Designing a minibinder against a bacterial HPr domain

This site on a bacterial HPr domain-containing protein posed a mixed chemical problem. An exposed methionine and several leucines lay among charged side chains, serines and glutamines, so a binder had to cover a greasy patch while giving the polar groups around it partners to replace water. All structures and outcomes described here came from a structural model and remain plausible but untested predictions.

Target sequence: MKRELVISNKLGLHMRAASKLVQMASGLDPEISLYCNSQSADAKSLLDVLQLAATQGTAIVIEARGSDAEEEADALDQLCNLVNDKFGEGE

Starting binder, 65 residues with three helices: NPLDDEDLRAIQPLLARDYRRWRREIKRSGSERERRKLIERLRRLAEQYPELREVIERLIREAEQ

In silico complex, binder last:
């Protein structure tokens, strides 16, 4: 299952935001991939996520591959909420 | 935008986990090119995030051995 969204926090997927994303993804059972500008990352790998260098305004796709659509949708809902909440950065 | 102690406590285990996985893969493949790529990535991170420099430089020394 895939969802497209836009990085909205000022600093983008810098170290602090990336670590929060990786921590959340690591607690979810599905395999999770991020796609940005023809690059991909394992969302459970901090080094992979940082390498995307996704900045504010960048469109990303989050893909969850799990046991069923409900599990995949739940994982995507949590990850999309984190991104849309600007990783808790306030800006 | 400095990383604080809470950030470092969250980041260090994640970095160590990636490093250990990557080291196992390099050892299995024997790729010197991938070893050099990891070291270069780690050096860039140490320059960008001085709060992690000491931890990252230790990992680089291990990767060079």
């Amino acid at each position: 299952m895939k969802r497209e969204l836009v990085i909205s926090n000022k600093l983008g997927l810098h170290m602090r935001a990336a670590s929060k994303l990786v921590q959340m993804a690591s607690g979810l059972d599905p395999e999770i991939s991020l796609y940005c500008n023809s690059q991909s990352a394992d969302a459970k790998s901090l080094l992979d996520v940082l390498q995307l260098a996704a900045t504010q305004g960048t469109a990303i796709v989050i893909e969850a591959r799990g046991s069923d659509a409900e599990e995949e949708a739940d994982a995507l809902d949590q990850l999309c909420n984190l991104v849309n909440d600007k990783f808790g950065e306030g800006e | 935008n400095p990383l604080d102690d809470e950030d470092l406590r969250a980041i260090q285990p994640l970095l160590a986990r990636d490093y250990r996985r990557w080291r196992r893969e390099i050892k299995r493949s024997g790729s010197e090119r991938e070893r050099r790529k990891l070291i270069e990535r780690l050096r860039r991170l140490a320059e960008q995030y001085p709060e992690l420099r000491e931890v990252i430089e230790r990992l680089i020394r291990e990767a060079e051995q």

Each round applied mutations to the current lead, the best binder found up to that point. Residues of the target are labelled as such, and all others belong to the binder.

1. The first round combined D18→K in helix 1 with L45→R in helix 2. D18 had hydrogen-bonded to target S45 and the backbone of target L46 and L47, while L45 grazed target M15, L47 and L50. The calculation strongly disfavored the pair and found no reliable binding pose. Lysine cannot accept hydrogen bonds as aspartate does, a likely cause, although arginine beside a greasy patch may also have hurt.

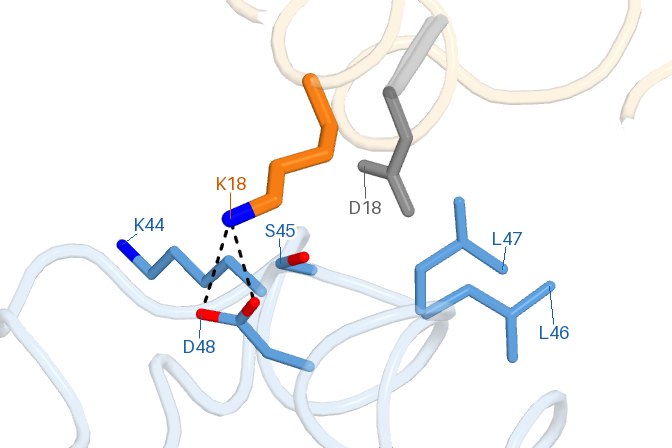
D18→K near target S45, L46 and L47, with the old side chain gray, the new one orange and target residues blue. These views use one predicted model apiece and draw its polar contacts as dashes; the discussion ignores those that don't recur across predictions.

2. Next came D7→N and L15→F in helix 1, with Y49→I in a loop. D7 had formed a salt bridge with target R16, L15 had rested on target L47, and Y49 had lain against target M15 and hydrogen-bonded to its backbone. This set was heavily disfavored. The model could not place the binder with confidence, perhaps because a charge pair and a hydrogen-bonding ring were removed at once.

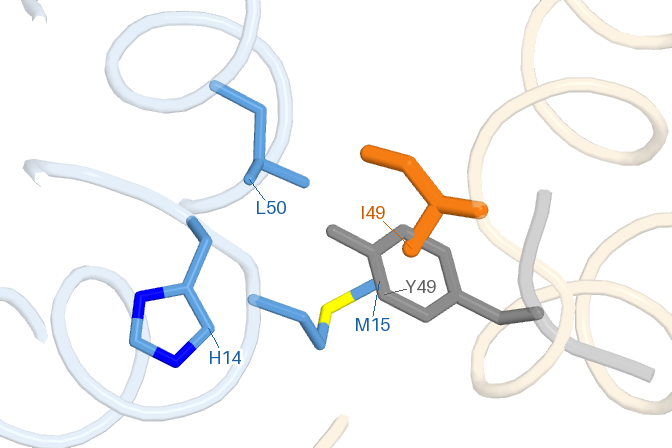
Y49→I near target H14, M15 and L50, with the variant laid onto the earlier pose.

3. I11→R and R17→K both altered helix 1. I11 had touched target M15, and R17 had hydrogen-bonded to target S26 and the backbone of target K44. The result was disfavored by the calculation. R11 still reached target M15, but K17 had no lasting partner, and L14 left target L46 as other contacts shifted. A charge beside the hydrophobic patch may have been the cost, though neither mutation was tested alone.

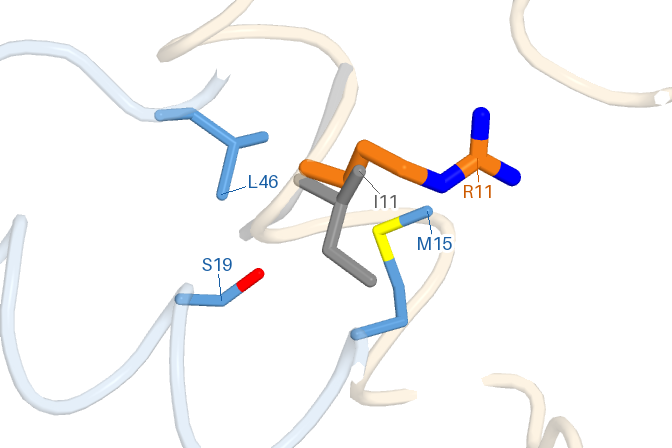
I11→R with target M15, S19 and L46.

4. This round made I11→M, R17→L and D18→N, changing the residues that met target M15, target S26 and K44, and target S45 to L47, respectively. It was disfavored by a wide margin, and no dependable pose emerged. Asparagine has nearly the shape of aspartate, so the charge at position 18 may have mattered, but the other mutations clouded that inference.

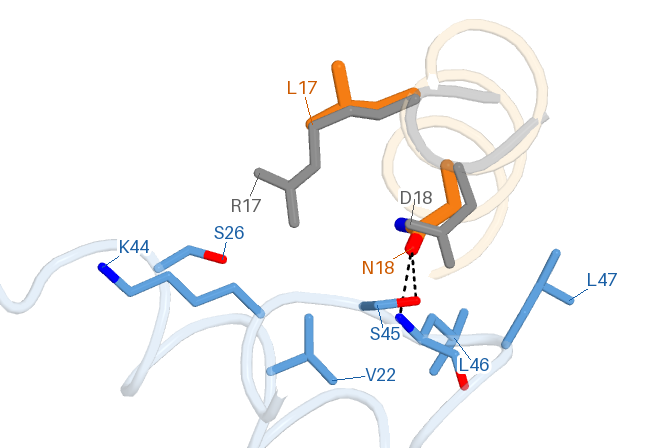
D18→N and R17→L with target S26, K44, S45, L46 and L47.

5. N1→S changed the first residue, which had brushed target R16, and R17→Y replaced the arginine bonded to target S26 and K44. The calculation was essentially indifferent, and the current lead stayed. S1 and Y17 only skimmed target R16 and K44, respectively, suggesting that the arginine's hydrogen bonds were dispensable.

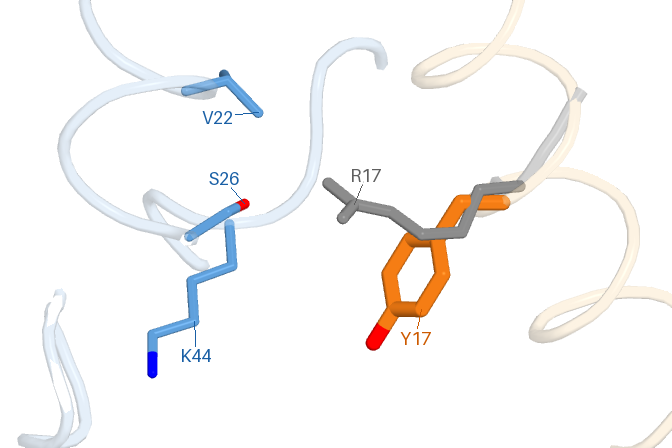
R17→Y beside target V22, S26 and K44.

6. L14→E was paired with R17→K. L14 had nestled among target S19, V22, Q23 and L46, one helical turn from R17 and its bonds to target S26 and K44. The calculation disfavored the change. E14 kept only glancing contacts, and K17 hardly reached target S26. Since position 17 had just tolerated losing its bonds, the likelier cause was a carboxylate facing valine and leucine.

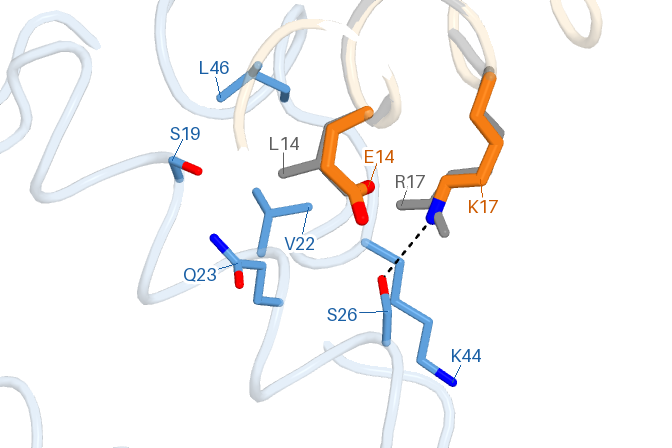
L14→E and R17→K with target V22, Q23, S26 and L46.

7. D7→E lengthened the acid paired with target R16, and L52→V shortened a helix 3 residue that lay on target M15. The calculation favored this variant, which became the current lead. E7 kept the salt bridge, while V52 sat against target L47. I11 moved from target M15 to target L46, N1 bonded through its backbone to target R16, and R21 paired with target D48, although L14 lost some packing. The two mutations together seemed to let the binder settle into a better fit.

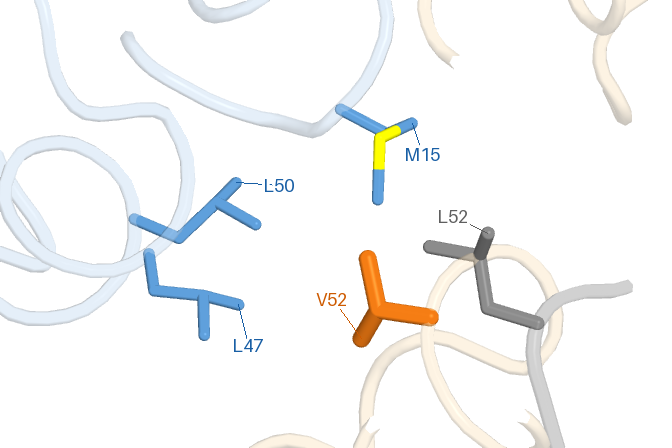
L52→V near target M15, L47 and L50, with the old binder laid onto the new pose.

8. On that background came L42→M in helix 2 and Y49→F. L42 had just reached target L47, and Y49 had covered target H14, M15 and L50. The pair was disfavored. M42 made no stable contact, F49 kept target M15 and L50 but lost target H14, and N1 lost its bond to target R16. The tyrosine hydroxyl may have helped seat the loop, though the methionine could share the blame.

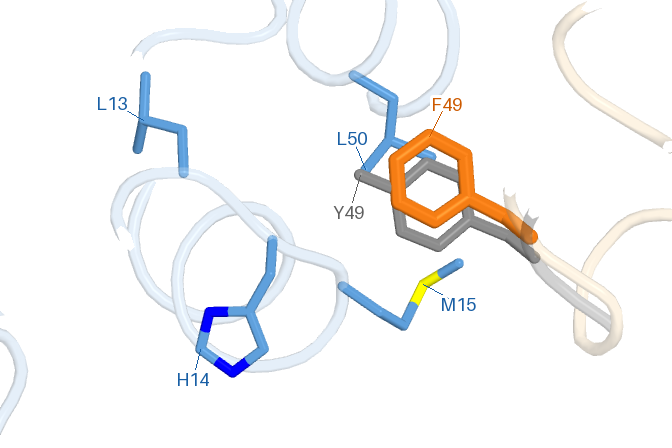
Y49→F with target L13, H14, M15 and L50.

9. L3→W altered the N-terminal loop, where leucine had leaned on target M15 and R16, and R41→T replaced a helix 2 residue hydrogen-bonded to target Q51. The calculation sharply disfavored them. W3 found no steady partner, N1 let go of target R16, and T41 touched target Q51 without bonding. Tryptophan was possibly too bulky to hold the loop in place.

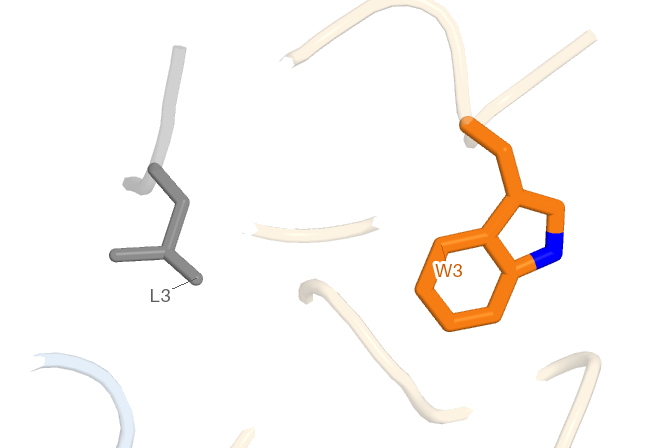
L3→W, with the old binder laid onto the new pose and no target residue near enough to draw.

10. N1→S and R17→Y returned, now with R41→Q. In the current lead, the N1 backbone bonded to target R16, R17 grazed target S26, D42 and K44, and R41 bonded to target Q51. The trio was favored and carried forward. Y17 lay along target D42, K44 and S45 and hydrogen-bonded to that aspartate, S1 bonded to target R16, and Q41 scarcely met target Q51. The tyrosine's new seat was a plausible reason, but the difference from round 5 could have reflected either the changed background or R41→Q.

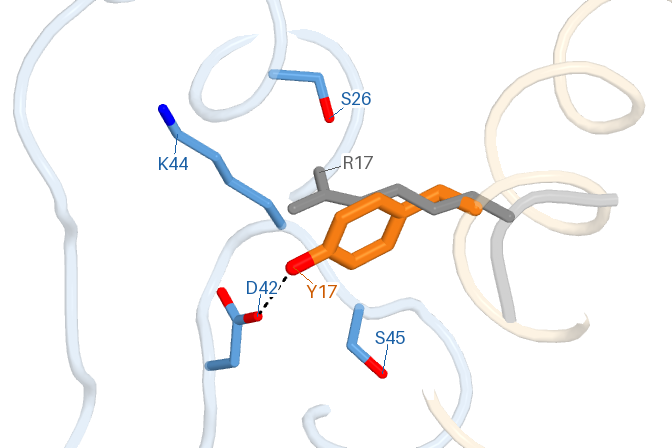
R17→Y with target S26, D42, K44 and S45.

11. D18→S came with Q41→A and L42→I. D18 had bonded to target S45, L46 and L47, whereas Q41 and L42 only brushed target Q51 and L47. The combination was strongly disfavored. Of the aspartate's hydrogen bonds, S18 retained only that to the target L47 backbone, and Y17 lost its bond to target D42. A41 stayed marginal and I42 had no steady contact. Serine was probably an incomplete substitute for the carboxylate.

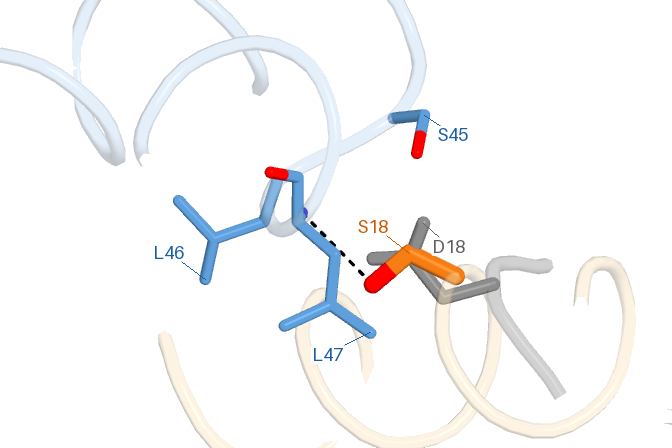
D18→S with target S45, L46 and L47.

12. D18→Y put a ring where aspartate had met target S45 to L47, and E51→W put another in helix 3, where glutamate had rested on target M15. The calculation heavily disfavored the variant, giving no trustworthy pose. Every replacement of D18 had now fared badly, which suggested a need for a compact acid, although each had come with other mutations.

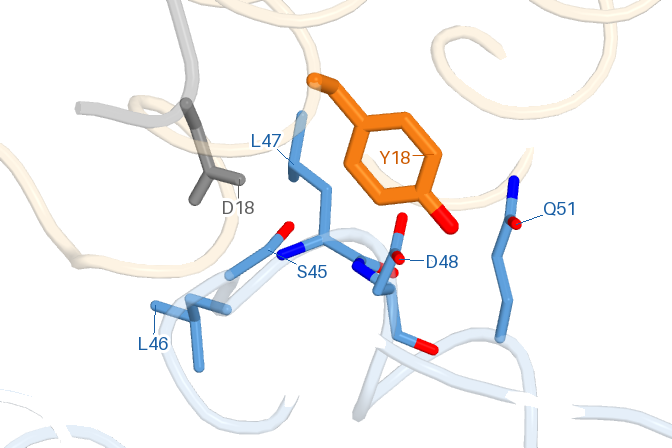
D18→Y near target S45, L46, L47 and D48, with the variant laid onto the earlier pose.

13. D4→S and S29→A both fell in loops. D4 had lightly touched target R16, and S29 had no regular partner. The pair was neither favored nor disfavored, leaving the current lead in place. The new residues were just as peripheral, which probably explained the tolerance.

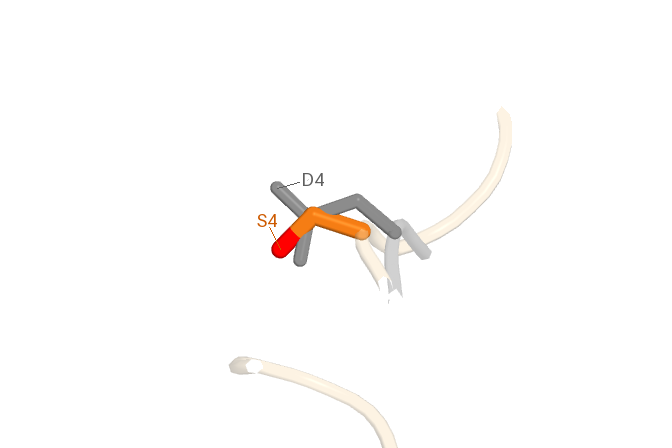
D4→S, with no target residue near enough to draw.

14. W22→F shrank a helix 1 ring that had covered target L47 and Q51, while V52→I enlarged another neighbor of target L47. These mutations were disfavored by a large margin. F22 lost steady contact, and I52 and I11 turned to target M15, recalling the starting arrangement. The extra bulk at position 52 may have undone the earlier fit, or phenylalanine may have lacked the reach or polar group needed at position 22.

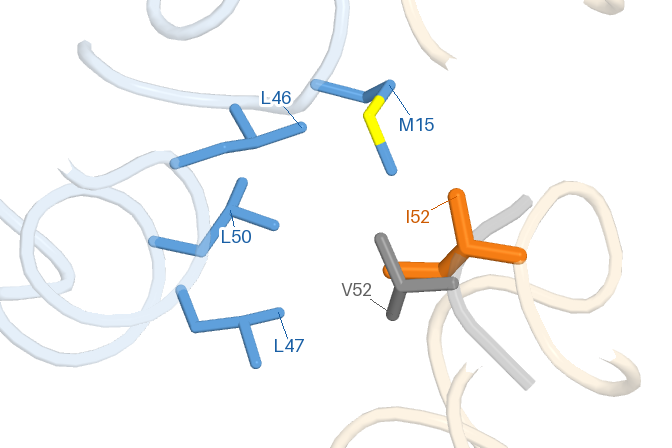
V52→I with target M15, L46, L47 and L50.

15. E51→Y and I56→L changed helix 3 residues lying against target M15 and L47, respectively. The calculation disfavored the result. Both new side chains kept those partners, so their own contacts did not explain it. W22, however, came away from target L47 and Q51, hinting at an indirect cost.

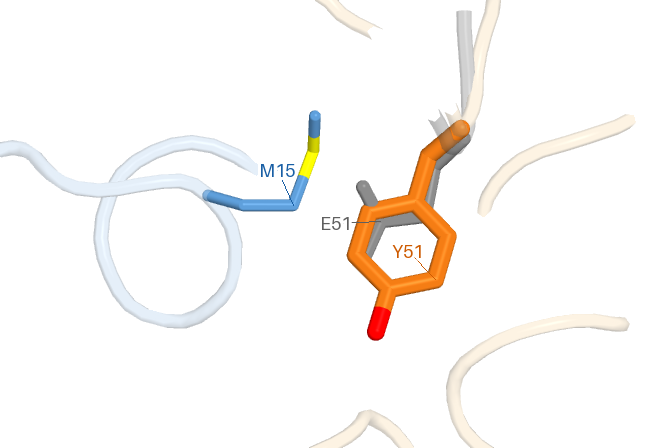
E51→Y beside target M15.

16. R21→K and W22→Y altered neighbors in helix 1. R21 had formed salt bridges with target D42 and D48, and W22 had lain over target L47 and Q51. Favored by the calculation, this variant became the current lead. K21 kept the bridge to target D48 and rested against target D42 and S45. Y22 still covered target L47 and added hydrogen bonds to target D48 and Q51. A hydroxyl-tipped ring appeared to suit this boundary between greasy and polar surface, though lysine may have contributed.

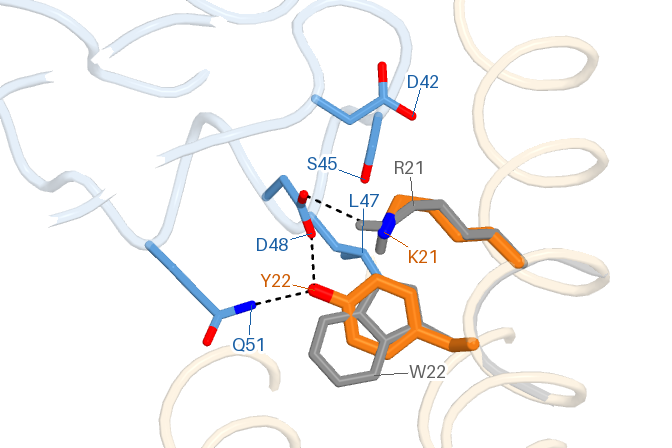
W22→Y and R21→K with target D42, S45, L47, D48 and Q51.

17. A10→G and L15→R in helix 1 accompanied E51→D. A10 and L15 had skimmed target Q23 and L46, respectively, and E51 had lain on target M15. The calculation strongly disfavored the set. D51 kept its partner, but G10 and R15 had none, and the N-terminal loop lost its hydrogen bonds to target R16 and its packing against target M15. Glycine may have loosened the helix, or arginine may have disturbed hydrophobic packing nearby.

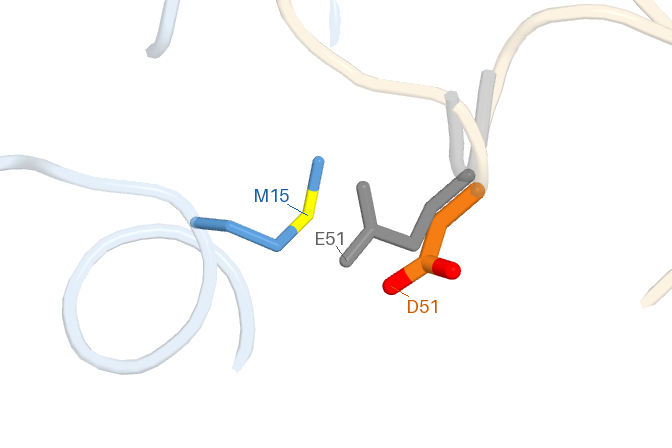
E51→D beside target M15.

The best design was the one from round 16, carrying N1→S, D7→E, R17→Y, R21→K, W22→Y, R41→Q and L52→V. The calculation greatly favored it over the start and predicted its interface with confidence.

Final sequence: SPLDDEELRAIQPLLAYDYRKYRREIKRSGSERERRKLIEQLRRLAEQYPEVREVIERLIREAEQ

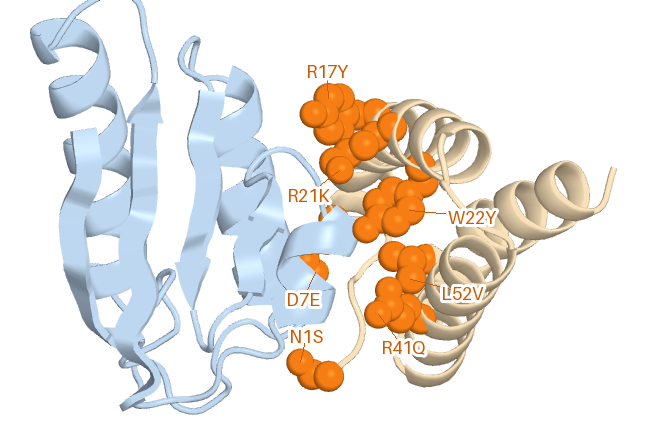
The whole final complex, with the target pale blue, the binder pale orange and side chains that differ from the start as orange spheres.

The predictions favored a binder centered on a short acid, D18, hydrogen-bonded to target S45 and the backbone of target L46 and L47. Hydrophobic side chains surrounded it: I11 on target L46, L14 on target V22 and Q23, L3 and Y49 on target M15, and L45, I56 and a small V52 on target L47. At the polar rim, the preferred design set Y17 against target D42 and Y22 against target D48 and Q51, each ring both packing and hydrogen-bonding. E7 and K21 supplied opposite charges for target R16 and D48, and the N-terminal loop added hydrogen bonds to that arginine.

Because mutations always came in groups, the cautions about single positions remained inferences. The predictions argued most consistently against replacing D18. They also weighed against charges at positions 11, 14, 15 and 45, extra bulk at 3 and 52, substitutions for E51, and phenylalanine at 22 or 49, where the favored design had a ring with a polar tip.